# An antibody Fv against a Treponema DUF4160 protein

The starting design is a 227-residue antibody Fv modelled against a DUF4160 domain-containing protein from an unclassified Treponema. It meets the target through its heavy-chain CDRs, with light-chain loops and framework alongside.

Target: MPKYFRDKIADHYLYFTAKCIIEAMHVHASDKKLTEADSAKFFVKADGTAVLQKRGDLTDSQITTIQKFIKANYVDMYKTWKDFGGGEFYGK

Starting design: VH: EVKLEESGGGLVQPGGSMKLSCAASGFKFYFHDYDWVRQSPEKGLEWVAEIENKQDGYATNYAESVKGRFTISRDDSRSVVYLQMNNLKPEDTGIYYCTGKGHVYWGQGTTLTVSS VL: DIVLTQSPASLAVSLGQRATISCRASESVGDDDGDKLNWFQQKAGQPPKFLIYAASKLLSGVPARFSGSGSGTDFSLIIHPVEEDDTAVYFCQQTKQVPITFGGGTKLEIK

Predicted structure:
């Protein structure tokens, strides 16, 4: 599973999978195994706003930290996402 | 340009064998999972088999109607997906599509006819 | 196996009007990540074309006149306004579990 970054953010890897690549731009977050099951999921809007879809095992503090990180880095994350054939930004 | 191109279809007698190939280009082949989906007038669209990418251990799944007779495989270095079909039956007749990227990428199909 | 039943089998709709195609699943196709129900369009002589994933979300490049609704077991594809280019067969598909299954198709004609 391609990681957006080498290192963890809020003790979680940020990544995407082949199974979800057709969807609007999103980010899975997991502390261990890079799967869709049991992972957190955020859709990413064109302005960098991350919308929580699936909480996984994240705390409220971790959610806020990841959302802020995505807001600061979404342009580079989108480039990686599109390079693997990802969809457009999330529409809301 | 994304391209999937199936080949290897044709006419075969019941009990025979055939191997289909799917050549891919224009995208990161190694990243995606692949499926074979067939289509006939009697059964419509029917999922046949899937193969997952290397990170998911190249795991395979098959429709019950083909299990034990068909084998899906992939060669990431050549960007090709295969379907080995043994002990073919008339009900296997149809257009065989190679699909990728969660069924967004489709080839034009190759026709298999199993005729007694 | 999850059986998908589409209705009607065929539909004729005037240009500019609304077409509604139903898909009913024999068991729920939803999970904590949404409904695993997709819609495809197939024109004569062509492979299927992916339109909608997760019941209601349009794939990039699909016109906004296509929309999807429903949840659990009951789903609809809506085309409004219908254009001549929409003449095709439409299929629903579930990807919640193997075996992946398709509906029987609904033929749309523009009269």
């Amino acid at each position: 599973m391609p990681k957006y970054f080498r290192d963890k953010i809020a003790d979680h890897y940020l990544y995407f999978t082949a199974k979800c690549i057709i969807e609007a731009m999103h980010v899975h977050a997991s502390d261990k195994k890079l799967t869709e099951a049991d992972s957190a999921k955020f859709f990413v809007k064109a302005d960098g706003t991350a919308v929580l879809q699936k909480r996984g095992d994240l705390t409220d503090s971790q959610i806020t930290t990841i959302q802020k990180f995505i807001k600061a880095n979404y342009v580079d994350m989108y480039k990686t996402w599109k390079d693997f054939g990802g969809g457009e930004f999330y529409g809301k | 340009e994304v391209k999937l191109e199936e080949s290897g279809g044709g006419l075969v007698q019941p009990g025979g064998s055939m191997k289909l190939s799917c050549a891919a280009s224009g995208f990161k082949f190694y990243f995606h999972d692949y499926d074979w989906v067939r289509q006939s007038p009697e059964k419509g669209l029917e999922w046949v088999a899937e193969i997952e990418n290397k990170q998911d251990g190249y795991a395979t799944n098959y429709a019950e109607s083909v299990k034990g007779r068909f084998t899906i495989s992939r060669d990431d270095s050549r960007s090709v997906v295969y379907l080995q079909m043994n002990n073919l039956k008339p009900e296997d007749t149809g257009i065989y599509y190679c699909t990728g990227k969660g069924h967004v990428y489709w080839g034009q199909g190759t026709t298999l006819t199993v005729s007694s | 196996d999850i059986v998908l039943t589409q209705s009607p089998a065929s539909l004729a709709v005037s240009l500019g009007q609304r077409a509604t195609i139903s898909c009913r699943a024999s068991e729920s196709v939803g999970d904590d990540d949404g409904d695993k129900l997709n819609w495809f369009q197939q024109k004569a002589g062509q492979p299927p074309k992916f339109l909608i994933y997760a019941a209601s979300k349009l794939l990039s490049g699909v016109p906004a006149r296509f929309s999807g609704s429903g949840s659990g077991t009951d789903f609809s594809l809506i085309i409004h306004p219908v254009e001549e280019d929409d003449t095709a067969v439409y299929f629903c598909q579930q990807t919640k579990q193997v075996p992946i299954t398709f509906g029987g198709g609904t033929k749309l004609e523009i009269k």

All structures and binding outcomes here are predicted, not measured. Numbering is sequential along each chain and follows no antibody scheme.

Heavy-chain Phe31 lies against target Pro2, Phe16, Thr17, Ala18, Ile21 and Phe84, while heavy-chain Asp33 and Glu52 form salt bridges with target Lys19. Heavy-chain Lys101 and Val104 and light-chain Phe50 and Tyr53 gather around target Ile22. Each trial edits the baseline, the best design so far, and only improvements are carried forward.

## CDR-H1 and the light-chain flank

In trial 1, heavy-chain H32R/D33E/K101R with light-chain Y53F is predicted to leave a far poorer binder than the baseline. The edits alter residues that pair with target Lys19 and hydrogen-bond to the backbone of target Gly85 and Ala24. The variant has no reliable pose, and no single edit can be blamed.

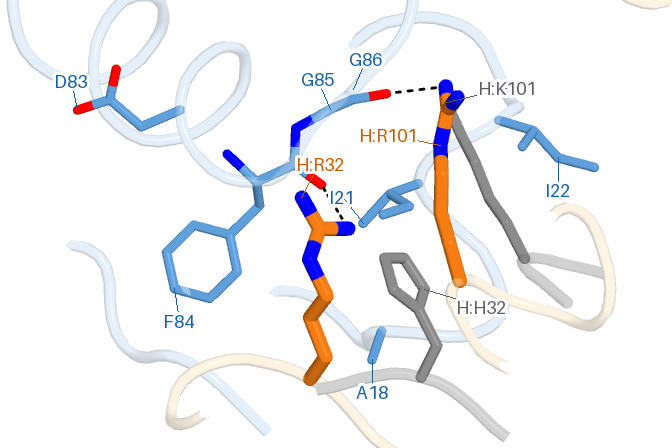
Heavy-chain K101R and H32R, with old side chains gray and new ones orange, near target Ile21, Ile22, Phe84 and Gly85 in blue. These views use one predicted model apiece and draw its polar contacts as dashes; some don't hold up in repeat predictions, and the text doesn't count them.

Trial 2 makes light-chain D32W, after which predicted affinity is reduced. Aspartate rests against target Lys54, and tryptophan also reaches target Glu36 and Ala37. The wider contact may not repay placing a large hydrophobic ring among charged side chains.

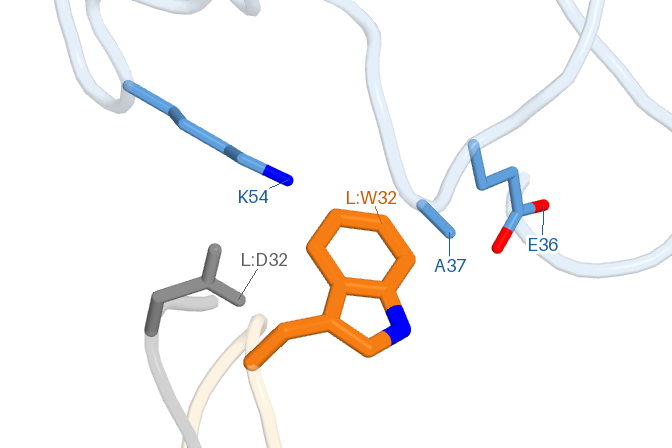
Light-chain D32W beside target Glu36, Ala37 and Lys54.

In trial 3, heavy-chain F31V severely compromises predicted affinity. The Fv can no longer be placed with confidence. Valine is probably too short to span the largely nonpolar patch around target Phe16, Ile21 and Phe84.

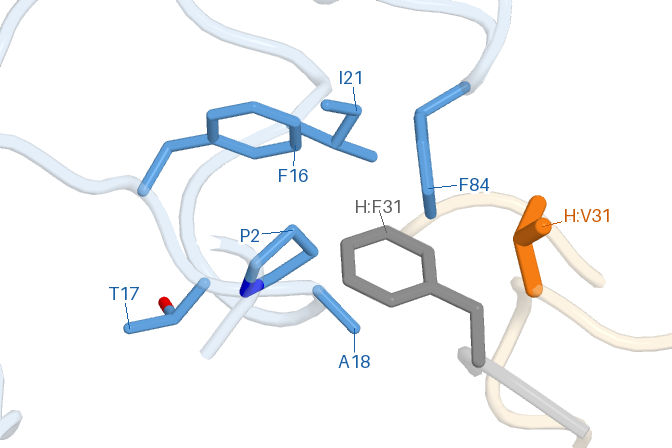
Heavy-chain F31V with target Phe16, Ile21 and Phe84.

For trial 4, heavy-chain Y30D/F31Y/V104N with light-chain Y53D, computed binding is much lower. No dependable pose emerges. Every edit adds polarity near target Phe84 or Ile22, which plausibly disrupts hydrophobic packing, although the effects cannot be separated.

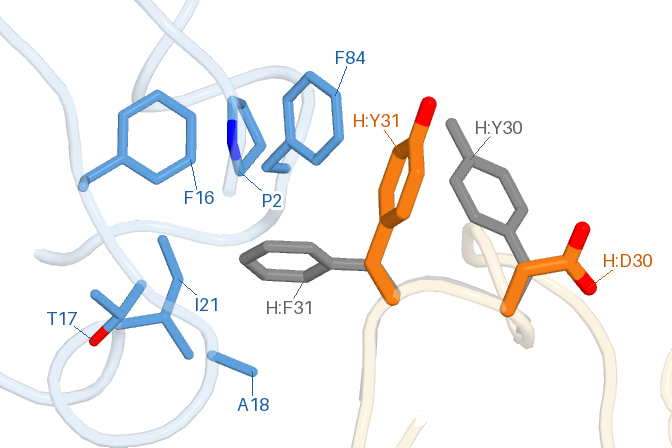
Heavy-chain F31Y and Y30D, overlaid on the baseline pose, with target Phe16, Ile21 and Phe84.

Trial 5 evaluates heavy-chain F31H, and the variant is expected to bind far more weakly than the baseline. Its placement is uncertain. Histidine keeps a flat ring but is smaller and more polar, suggesting that aromatic character alone does not satisfy this patch.

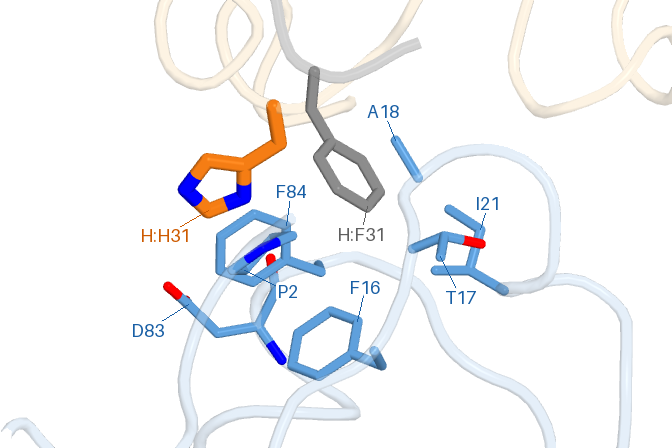
Heavy-chain F31H with target Phe16, Ile21, Asp83 and Phe84.

## CDR-H3 and the loops near target Lys19

In trial 6, heavy-chain G102Q is predicted to give a better binder, which becomes the baseline. Glycine only grazes target Ile22. Glutamine packs against target Cys20 and Ile22 and hydrogen-bonds to the backbone of target Lys19, Ile21 and Ile22, so it probably fills unused space with a suitably polar tip. Elsewhere, light-chain Asp33 shifts its salt bridge from target Lys41 to Lys54 and escapes the like charge of target Glu23.

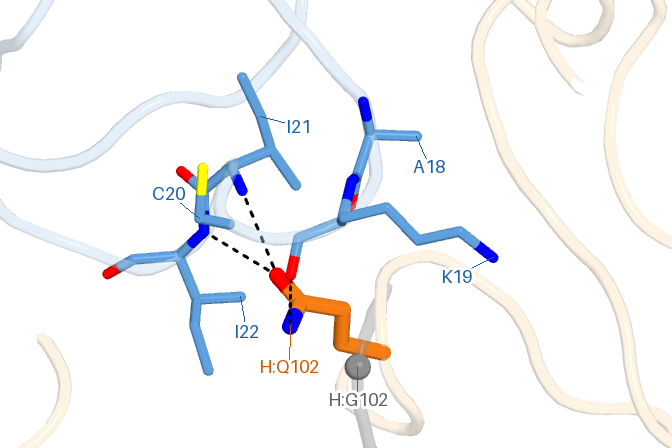
Heavy-chain G102Q beside target Lys19, Cys20, Ile21 and Ile22.

Trial 7 combines heavy-chain K54E/D56K with light-chain V98Y/I100Y, and predicted affinity is improved. All four edits are kept. Heavy-chain Asp56 pairs with target Lys19, whereas its lysine replacement lies against target Thr35 and pairs with target Glu36. Heavy-chain Glu50 now forms a salt bridge with target Lys19.

The new tyrosines only brush target Lys19, and heavy-chain position 54 makes no lasting contact in either form. Better charge pairing is a plausible explanation, but no edit is tested alone.

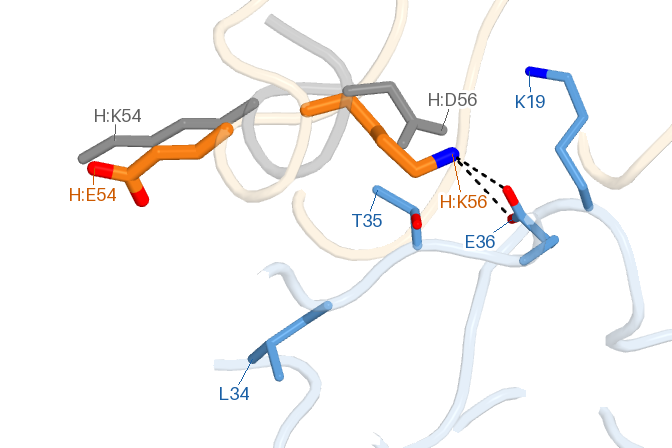
Heavy-chain D56K and K54E with target Lys19, Thr35 and Glu36.

In trial 8, heavy-chain H103G boosts predicted affinity and joins the baseline. Neither residue contacts the target consistently, and heavy-chain Gln102 loses its packing with target Cys20 and its hydrogen bonds to the backbone of target Lys19 and Ile21. The contacts do not explain the gain, though glycine may relieve loop strain.

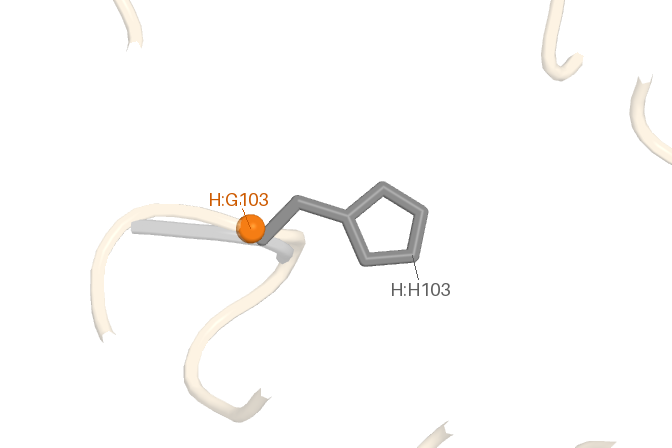
Heavy-chain H103G, with no target residue near enough to draw.

## CDR-H2 and neighbouring CDR-H1

For heavy-chain E50L, in trial 9, modelled binding is much lower. Glutamate's salt bridge with target Lys19 gives way to a glancing leucine contact. Heavy-chain Gln102 regains a hydrogen bond to that lysine's backbone, apparently too little to replace the charge pairing.

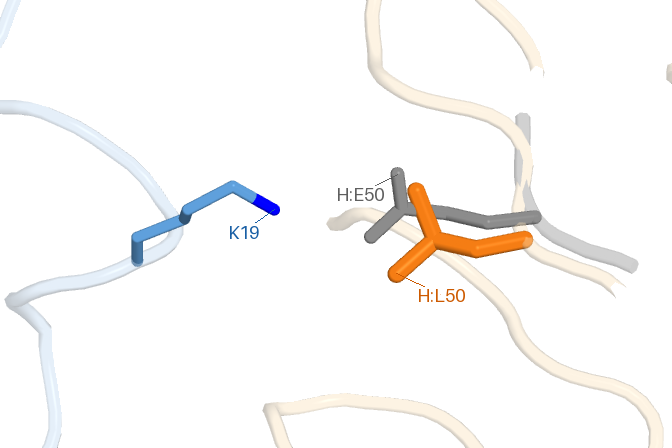
Heavy-chain E50L beside target Lys19.

Trial 10 evaluates heavy-chain N53T, which is predicted to weaken binding greatly. Asparagine only skims target Ala18, and threonine has no stable contact. Heavy-chain Gln55 loses its hydrogen bond to the backbone of target Phe16, suggesting that the asparagine supports the loop's shape.

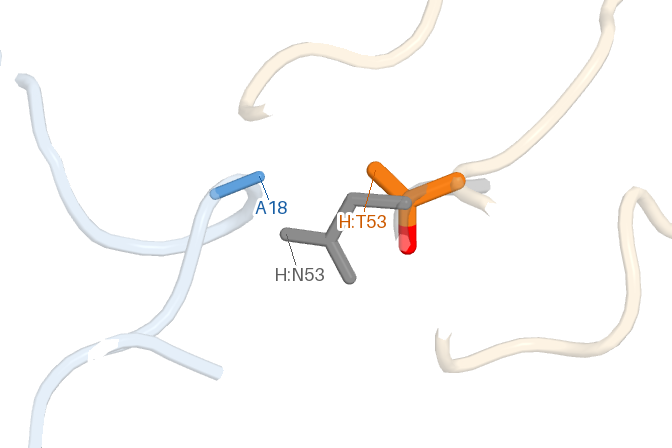
Heavy-chain N53T near target Ala18.

In trial 11, heavy-chain D33Q is predicted to leave a far poorer binder. Glutamine touches and hydrogen-bonds to target Lys19, and light-chain Tyr100 also gains a hydrogen bond to it. These neutral interactions seem an inadequate substitute for aspartate's salt bridge.

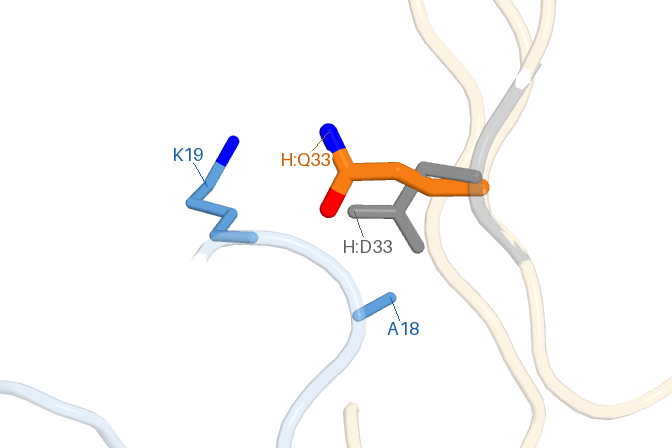
Heavy-chain D33Q with target Ala18 and Lys19.

After heavy-chain E50Y, in trial 12, computed affinity is sharply reduced. Tyrosine makes no persistent contact, and target Lys19 loses its salt bridges with heavy-chain Asp33 and Glu52 as well as Glu50. As with leucine, the missing charge probably matters, and the bulky ring may further disturb the acidic cluster.

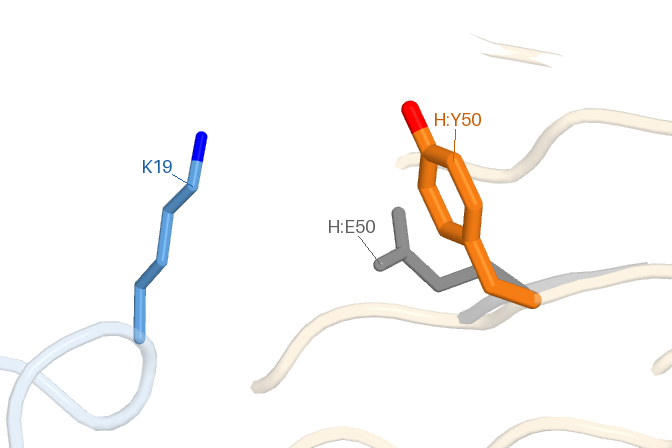
Heavy-chain E50Y near target Lys19.

In trial 13, heavy-chain F31M/E52G/E54D/Q55L badly compromises predicted affinity. The set removes the ring facing target Phe84, an acid paired with target Lys19, and a glutamine hydrogen-bonded to the backbone of target Phe16 and Leu34. No trustworthy pose results, and the individual costs remain unknown.

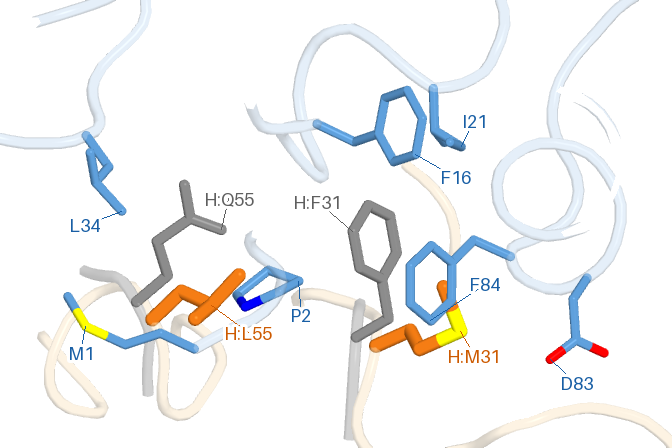
Heavy-chain F31M and Q55L, overlaid on the baseline pose, with target Pro2, Phe16, Leu34 and Phe84.

For heavy-chain E52Y, in trial 14, predicted binding is lower. Tyrosine lies against target Lys19 in place of a salt bridge, and light-chain Asp33 loses a salt bridge with target Lys41. Continued contact with target Lys19 may explain why the penalty is milder than for heavy-chain E50Y.

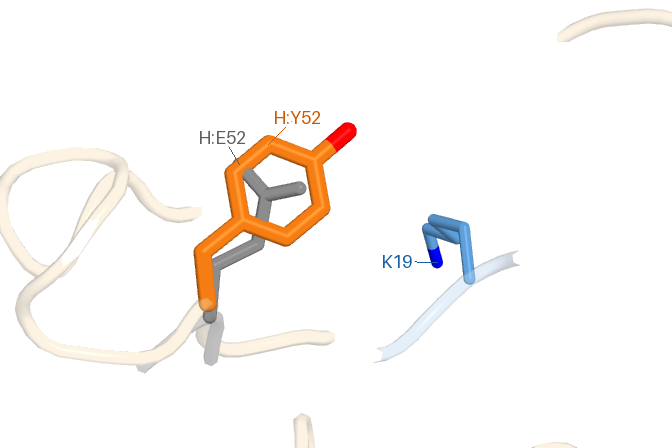
Heavy-chain E52Y beside target Lys19.

Trial 15 evaluates heavy-chain N53F, and the variant is expected to bind far more weakly. Phenylalanine adds packing with target Met1 and Ala18, but heavy-chain Gln55 and His32 lose hydrogen bonds to the backbone of target Phe16 and Phe84, respectively. Threonine also breaks the first of these, supporting a structural role for the asparagine.

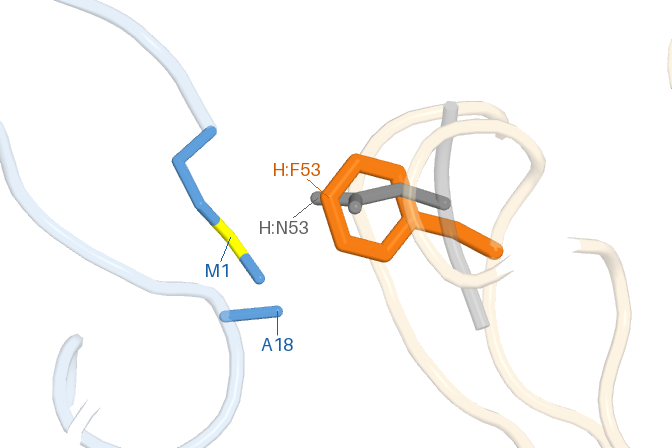
Heavy-chain N53F with target Met1 and Ala18.

## The surface around target Ile21 and Ile22

Trial 16 repeats heavy-chain F31H on the current baseline and is predicted to leave a far poorer binder. Histidine stays against target Phe16, Ala18 and Phe84 and reaches target Pro2, but loses target Thr17 and Ile21. The same backbone hydrogen bonds disappear as in trial 15. The polar ring apparently seats less well than phenylalanine.

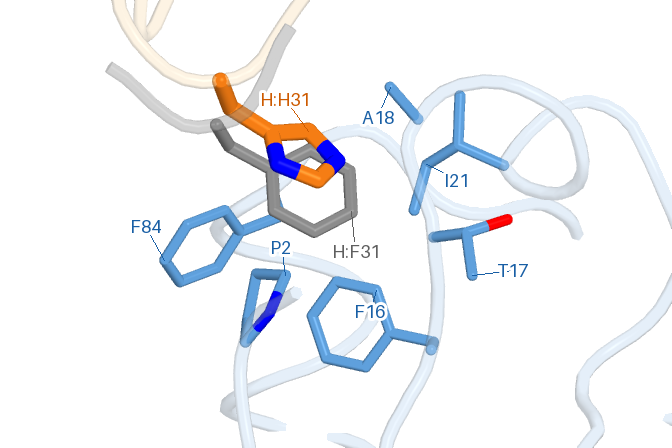
Heavy-chain F31H with target Phe16, Thr17, Ile21 and Phe84.

After heavy-chain Q102E, in trial 17, predicted affinity is essentially unchanged, and the baseline retains glutamine. Packing shifts from target Lys19 and Ile22 to target Ala18 and Lys19. The side chains are similar in size, so reach may matter more than charge here.

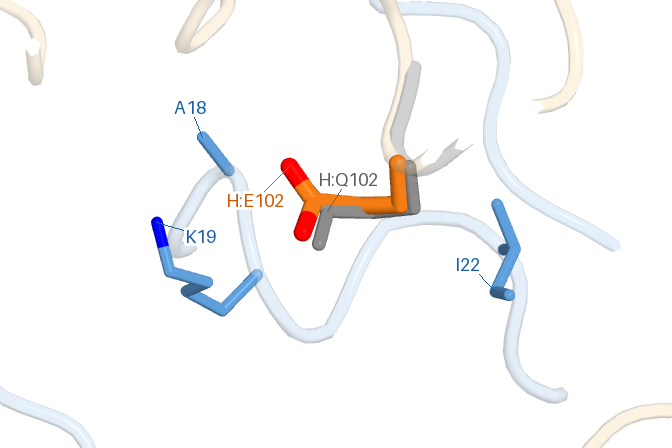
Heavy-chain Q102E with target Ala18, Lys19 and Ile22.

## The whole interface

The best design comes from trial 8 and carries heavy-chain K54E/D56K/G102Q/H103G and light-chain V98Y/I100Y. It is predicted to bind far better than the start, with a confidently modelled interface.

Final design: VH: EVKLEESGGGLVQPGGSMKLSCAASGFKFYFHDYDWVRQSPEKGLEWVAEIENEQKGYATNYAESVKGRFTISRDDSRSVVYLQMNNLKPEDTGIYYCTGKQGVYWGQGTTLTVSS VL: DIVLTQSPASLAVSLGQRATISCRASESVGDDDGDKLNWFQQKAGQPPKFLIYAASKLLSGVPARFSGSGSGTDFSLIIHPVEEDDTAVYFCQQTKQYPYTFGGGTKLEIK

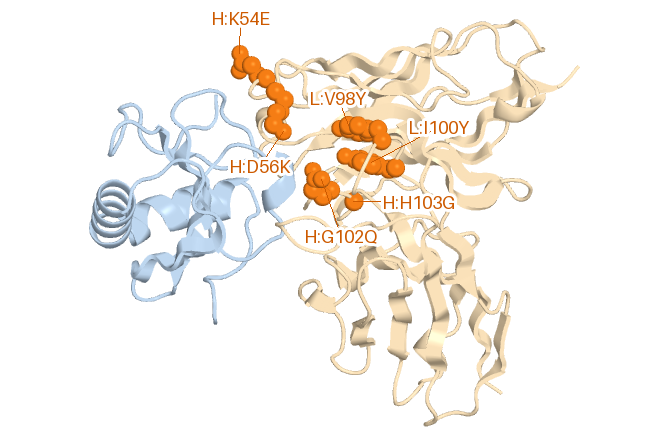
The final complex, with the target pale blue, the Fv pale orange, and side chains that differ from the start as orange spheres.

The predictions favor phenylalanine at heavy-chain position 31, against target Phe16, Ile21 and Phe84, and acids at heavy-chain positions 33, 50 and 52, around target Lys19. They also favor heavy-chain Asn53, which appears to position heavy-chain Gln55 on the target backbone. In CDR-H3, they prefer glutamine or glutamate at 102 and glycine at 103. Heavy-chain Lys56 opposite target Glu36, and light-chain Tyr53 against target Ile22, suit the modelled interface but are not tested individually.

The predictions argue against smaller or more polar residues at heavy-chain position 31, neutral replacements in the acidic cluster, threonine or phenylalanine at heavy-chain position 53, and tryptophan at light-chain position 32. Added packing does not appear to compensate for losing the salt bridges to target Lys19 or disturbing CDR-H2.